A lysine on one of the target's helices stands out at this site: the starting binder, a 114-residue nanobody, meets it with two nonpolar side chains and a salt bridge. The target is a DUF211 domain-containing protein from unclassified Candidatus Bathyarchaeota. All complexes here are computed models, and the binding outcomes are predicted from them, not measured.

Target sequence: MVKKGIRHIVLDVLKPHQPGLPEFAEYICELKEVNRADVSLIEMDERTDSLKVVIDGNSVNFENLKEHISKIGAVIHSVDQVIVEEYPSRQQ

Starting nanobody: QVQLQESGGGLVQAGGSLRLSCAASGSSISSKPAGWYRQAPGKQREFVAISIDEVALFAGSVKGRFTISRDNAKNTVYLQMNSLEPEDTAVYYCNVGNPLTGYWGQGTQVTVSA

A model of the two together, with the target as the first chain:
Amino acid sequence: MVKKGIRHIVLDVLKPHQPGLPEFAEYICELKEVNRADVSLIEMDERTDSLKVVIDGNSVNFENLKEHISKIGAVIHSVDQVIVEEYPSRQQ
Amino acid sequence: QVQLQESGGGLVQAGGSLRLSCAASGSSISSKPAGWYRQAPGKQREFVAISIDEVALFAGSVKGRFTISRDNAKNTVYLQMNSLEPEDTAVYYCNVGNPLTGYWGQGTQVTVSA
């Protein structure tokens, strides 16, 4: 059987200034389905950072990701790219 | 509706340790992010540590020296500060929720002498 799952997703994220980008990237990678988080600062205003967040993983659960980052005060402004791949399922 | 009270600050010599407490009242904080920020004279408030579920995150300047823990029965968050340096001198604030929409304590002074 073949399963489909999100392998790659690019997000426009707004978050409080702190914790900073290193801690935010580490926090994203606490999700088991996330293998890599690439976090770039795009713009800062008085209260928030606007970020480009590129996530690679295995069957990334978008609602779980959204809930996860909301705990640190981050919100997703837009989903800018999504790559879905088909995977071979377990044969046994 | 959450009120936060920090305690445990004081004067300590470099290399020493302190344990800060943040006791919450009004509602349970067990399911909420809880963390510590600090502000030295003439500087902006900066992130120190945060506990989110079972994850702890630390500012680079305190990694390996500070730890964060909770006692849910006492509705309290702790910051254990070891190997203190004069640069750790600041008012330490507890935050529950997030720094934009959450709750803040009034702060506790930590002074580290050389």

Numbering is sequential along each chain and follows no antibody scheme. The lysine, Lys71, shares a helical surface with Glu23, Tyr27 and Ile72, which the binder covers mainly with CDR2, while CDR3 reaches target Pro16. Each variant is made from the baseline, the best design so far.

## L100K

Leu100 in CDR3 rests against target Pro16. The model suggests that L100K leaves affinity far lower than before, and the baseline stands. No reliable pose emerges. One possible cause is that lysine brings a positive charge close to target Arg47.

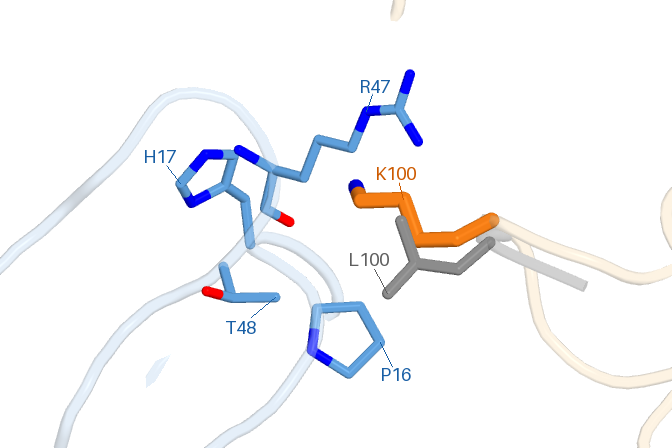
L100K laid onto the earlier pose, with the old side chain gray, the new one orange, and target Pro16, His17, Arg47 and Thr48 blue. Each close-up shows one of several predicted models, with close polar atoms joined by dashes; the text follows the consensus of the predictions, so the two can differ.

## F58Y and G97R

Phe58 in CDR2 grazes target Glu23, and Gly97 in CDR3 only just reaches target Lys71. According to the structural model, F58Y with G97R increases binding, and both enter the baseline. The new residues touch the same partners just as lightly, and binder Val55 loses its packing with target Tyr27. The contacts do not explain the gain, and neither substitution can be credited alone.

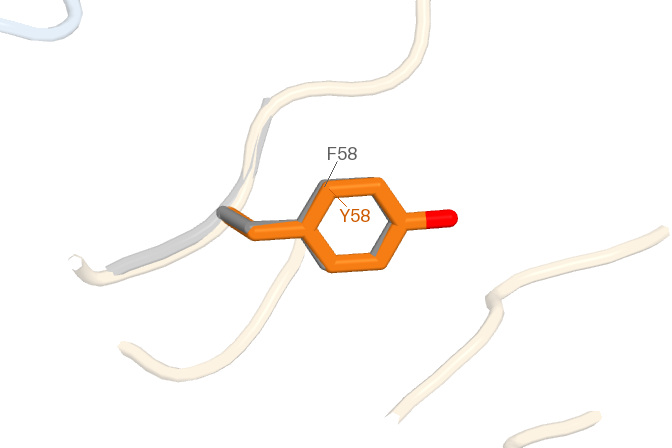
F58Y, with no target residue close enough to draw.

## P33S and I52F

Pro33 in CDR1 leans on target Lys71, while Ile52 in CDR2 nestles among target Tyr27, Lys71 and Ile72. With P33S and I52F, predicted binding moves sharply downward, and neither is kept. The complex cannot be placed with confidence. Phenylalanine may be too bulky here, or serine may give up useful nonpolar contact.

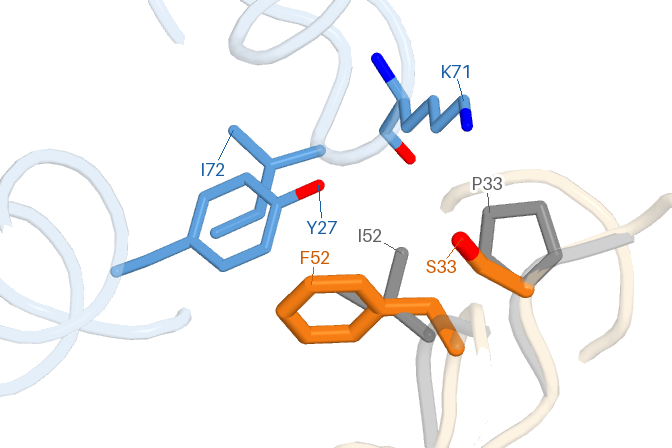
I52F and P33S laid onto the earlier pose, with target Tyr27, Lys71 and Ile72.

## Y58F and P99F

Binder Tyr58 grazes target Glu23, and Pro99 in CDR3 brushes target Pro16 and Gln18. Judged against the baseline, Y58F with P99F confers greatly diminished predicted binding, so the pair is dropped. Phe99 packs against target Val75 and other contacts appear, but binder Arg45 loses a backbone hydrogen bond to target Gln18, and binder Asn98 leaves target Gly73. The large ring may push the interface into a poorer arrangement, though the hydroxyl lost at position 58 could also matter.

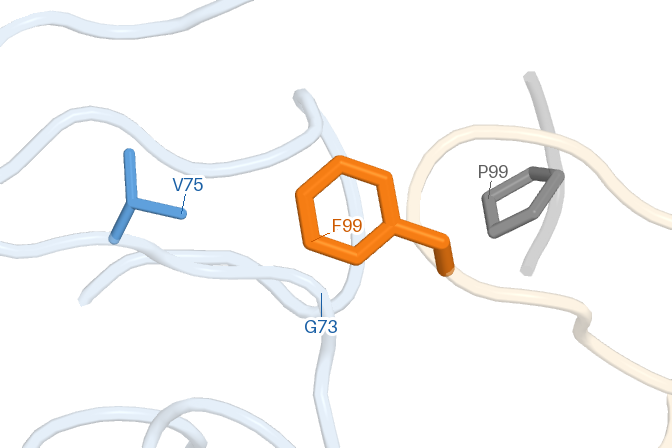
P99F with target Gly73 and Val75, the old binder laid onto the new pose.

## D53E

Asp53 in CDR2 forms the salt bridge with target Lys71. When it comes to D53E, predicted binding gets worse, and aspartate stays. Glu53 keeps the bridge and adds packing against the lysine, while binder Leu57 gains contact with target Glu23. These contacts do not account for the decline; perhaps the longer side chain costs more to hold in place.

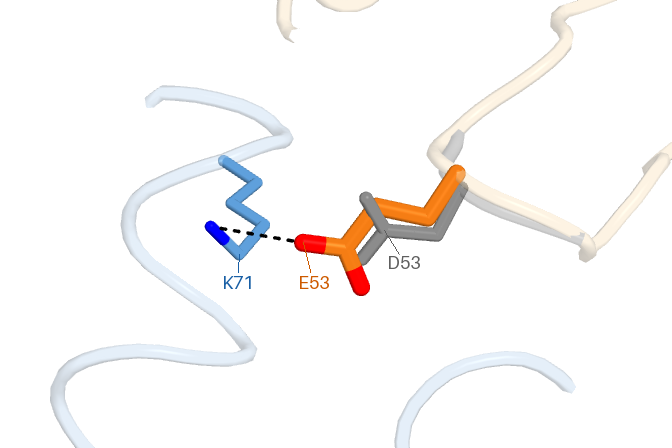
D53E beside target Lys71.

## P99E

Binder Pro99 lightly touches target Pro16 and Gln18. The model suggests that P99E lowers affinity, so it is set aside. Glu99 finds no lasting partner, and its neighbors Asn98 and Leu100 lose target Gly73 and Pro16 respectively, although binder Val55 regains target Tyr27. Proline restricts the backbone, so its role may be to shape the loop.

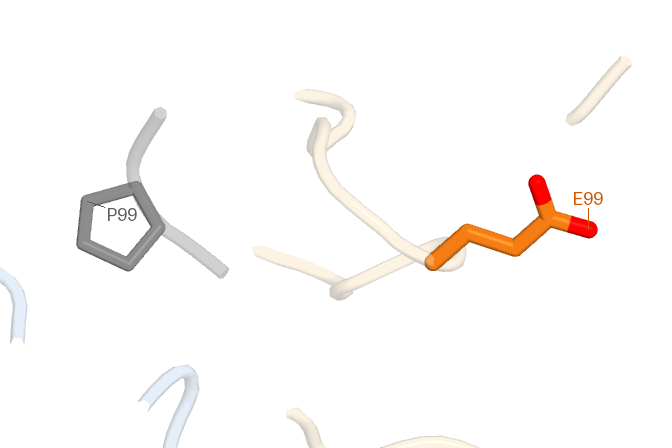
P99E, the old binder laid onto the new pose, with no target residue near enough to draw.

## P33L and Y58R

Binder Pro33 lies against target Lys71, and binder Tyr58 skims target Glu23. According to the structural model, P33L with Y58R greatly decreases binding, and the baseline is unchanged. There is no dependable pose. Leucine may crowd the lysine, but its effect cannot be separated from that of Arg58.

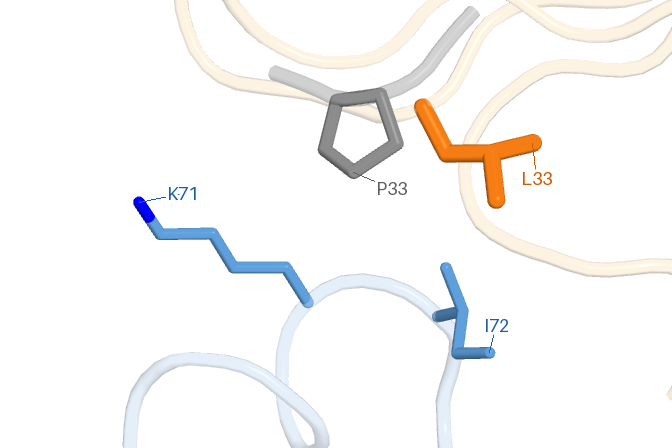
P33L with target Lys71 and Ile72.

## N98G and L100G

In CDR3, Asn98 contacts target Gly73 and Leu100 contacts target Pro16. The predicted direction for N98G with L100G is downward, and neither is retained. The glycines make no steady target contact, and binder Pro33 comes off target Lys71. Gains elsewhere, including a hydrogen bond from binder Arg97 to that lysine's backbone, apparently cannot offset two missing side chains and a probably looser loop.

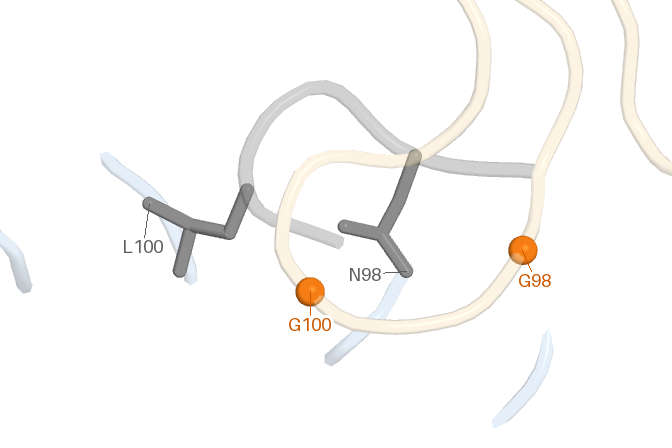
L100G and N98G, the old binder laid onto the new pose, with no target residue in drawing range.

## I52L and L100V

Binder Ile52 sits against target Tyr27, Lys71 and Ile72, and binder Leu100 against target Pro16. Compared with the baseline, I52L with L100V confers much weaker predicted binding, and both are discarded. The model settles on no convincing pose. Both substitutions preserve hydrophobic character, which points to shape as the likely problem at one or both positions.

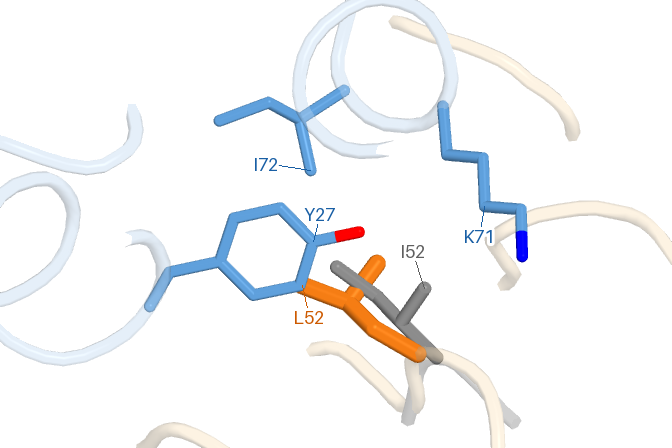
I52L with target Tyr27, Lys71 and Ile72.

## P99I and L100H

Binder Pro99 brushes target Pro16 and Gln18, while neighboring Leu100 rests on the same target proline. As for P99I with L100H, modeled binding gets much worse, and the baseline holds. Both new residues pack against Pro16, and His100 also contacts target Arg47 and hydrogen-bonds to its backbone. The contacts leave the loss unexplained, though removing the loop's proline may contribute.

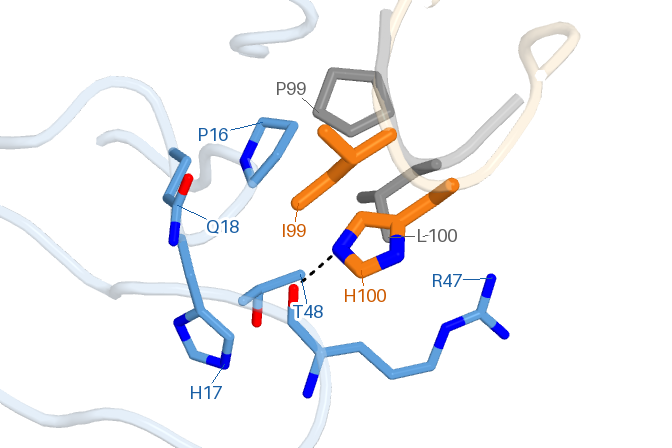
L100H and P99I with target Pro16, His17, Gln18, Arg47 and Thr48.

## Y58N and P99L

Binder Tyr58 has only glancing contact with target Glu23, as binder Pro99 does with target Pro16 and Gln18. The model suggests that Y58N with P99L leaves affinity far lower, so neither carries forward. No trustworthy pose results. Either original residue may support the binder's own conformation more than its target contacts imply.

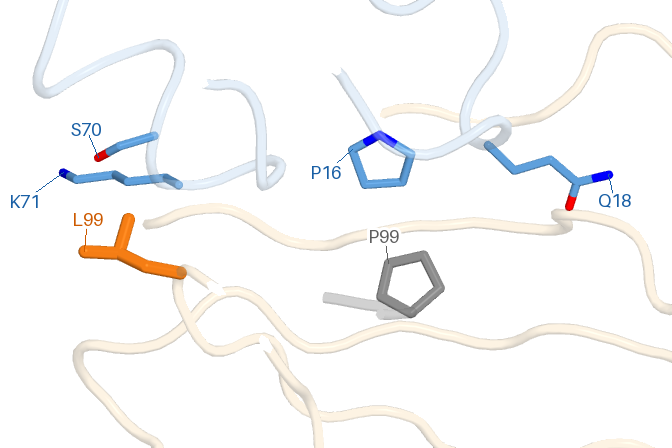
P99L laid onto the earlier pose, with target Pro16, Gln18, Ser70 and Lys71.

## N98V

Binder Asn98 lies against Gly73 in a target loop. According to the structural model, N98V sharply decreases binding, and asparagine stays. The pose becomes uncertain. Valine branches close to the backbone and has no polar group, so it may not support the loop shape that asparagine allows.

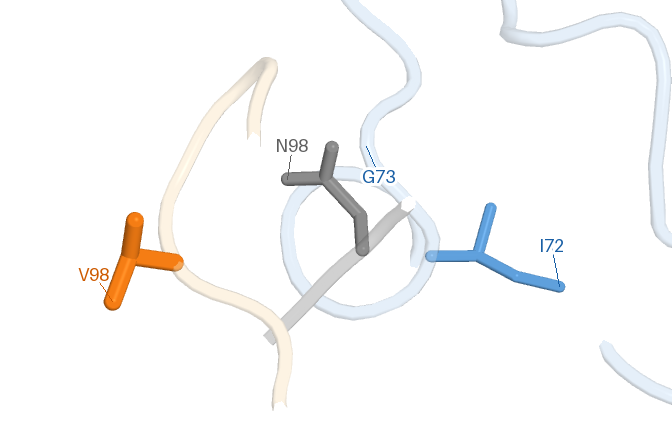
N98V laid onto the earlier pose, with target Ile72 and Gly73.

## I52L

Binder Ile52 touches target Tyr27, Lys71 and Ile72. With I52L alone, predicted binding heads steeply downward, and isoleucine is retained. Again no reliable pose forms, so this substitution is damaging even without L100V. Leucine has the same mass but branches one carbon farther out, suggesting that this spot selects for a precise shape.

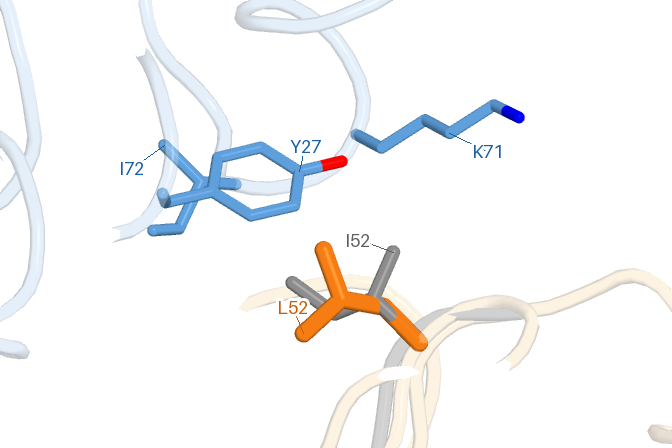
I52L laid onto the earlier pose, with target Tyr27, Lys71 and Ile72.

## L100N

Binder Leu100 makes nonpolar contact with target Pro16. Judged against the baseline, L100N confers improved predicted binding, and this variant becomes the baseline. Asn100 keeps Pro16, packs against target Arg47 and forms hydrogen bonds with it that involve both residues' backbones. Binder Asp53 and Val55 also gain packing against target Lys71 and Tyr27 respectively. A small neutral amide probably suits this place because it can pair with the arginine's backbone without being repelled by its charge.

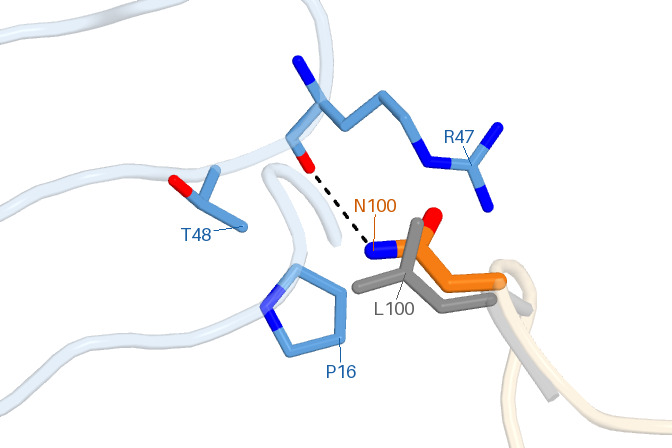
L100N with target Pro16, Arg47 and Thr48.

## P99Q

Binder Pro99 still only skims target Pro16 and Gln18. When it comes to P99Q, predicted binding gets far worse, and proline stays. Gln99 holds no steady target contact, and adjacent Asn100 loses both its packing with target Pro16 and its hydrogen bonds to target Arg47. This supports the idea that proline positions its neighbor.

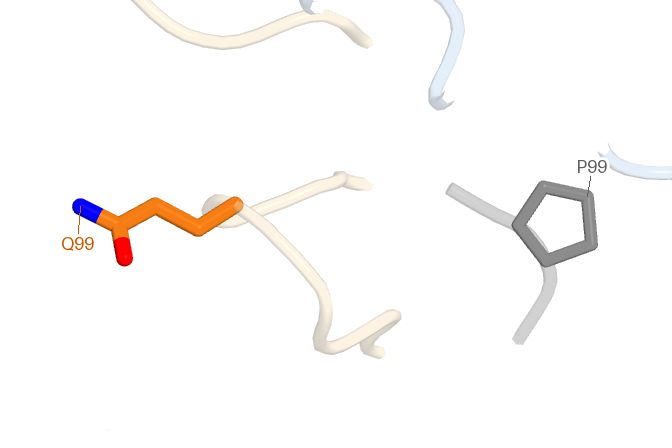
P99Q, the old binder laid onto the new pose, with no target residue close enough to show.

## N98P

In the current baseline, binder Asn98 rests on target Pro16. The model suggests that N98P leaves affinity much lower, so it is not adopted. Pro98 has no stable target contact, binder Asn100 loses Pro16 and its backbone hydrogen bond to target Arg47, and binder Asp53 loses packing with target Lys71. A second consecutive proline likely forces an unsuitable bend in CDR3.

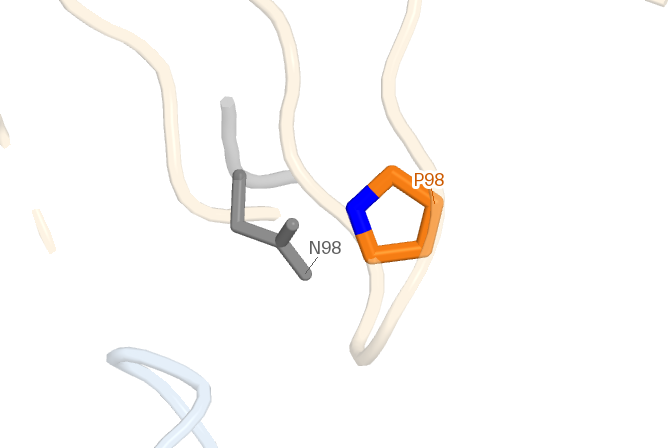
N98P, the old binder laid onto the new pose, with no target residue near enough to show.

## What the target wants

The best design overall carries F58Y, G97R and L100N. It is predicted to bind far better than the starting nanobody, and its interface is modeled with confidence.

Final nanobody: QVQLQESGGGLVQAGGSLRLSCAASGSSISSKPAGWYRQAPGKQREFVAISIDEVALYAGSVKGRFTISRDNAKNTVYLQMNSLEPEDTAVYYCNVRNPNTGYWGQGTQVTVSA

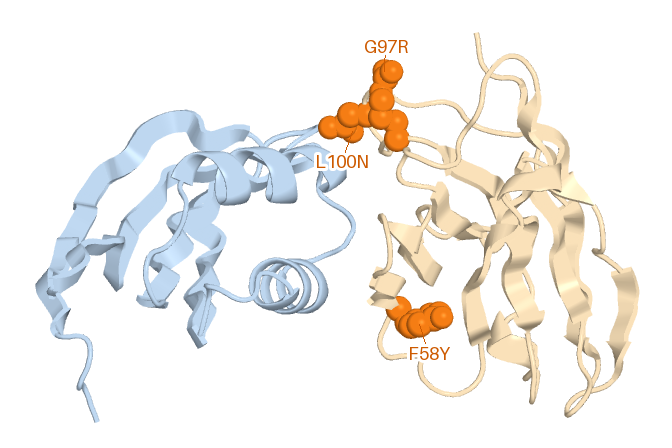
The whole final complex, target pale blue and binder pale orange, with the side chains changed by F58Y, G97R and L100N as orange spheres.

On the helical surface, the predictions favor binder Ile52 against target Tyr27, Lys71 and Ile72, with binder Pro33 and the short acid Asp53 also meeting the lysine. Binder Val55 and Leu57 cover target Tyr27, framework Phe47 engages target Gln18, Pro19 and Glu23, and framework Lys63 pairs with target Glu26, though no variant tests these four binder positions.

Near target Pro16 and Arg47, the predictions favor Asn98, Pro99 and Asn100 in CDR3: two small amides around a proline that appears to hold them in place. Binder Tyr58 and Arg97 are supported only as a pair. The models argue against leucine at position 52, a longer acid at 53, valine or proline at 98, replacing Pro99, and lysine at 100. Added contacts alone are a poor guide, since several variants gain them while predicted binding falls.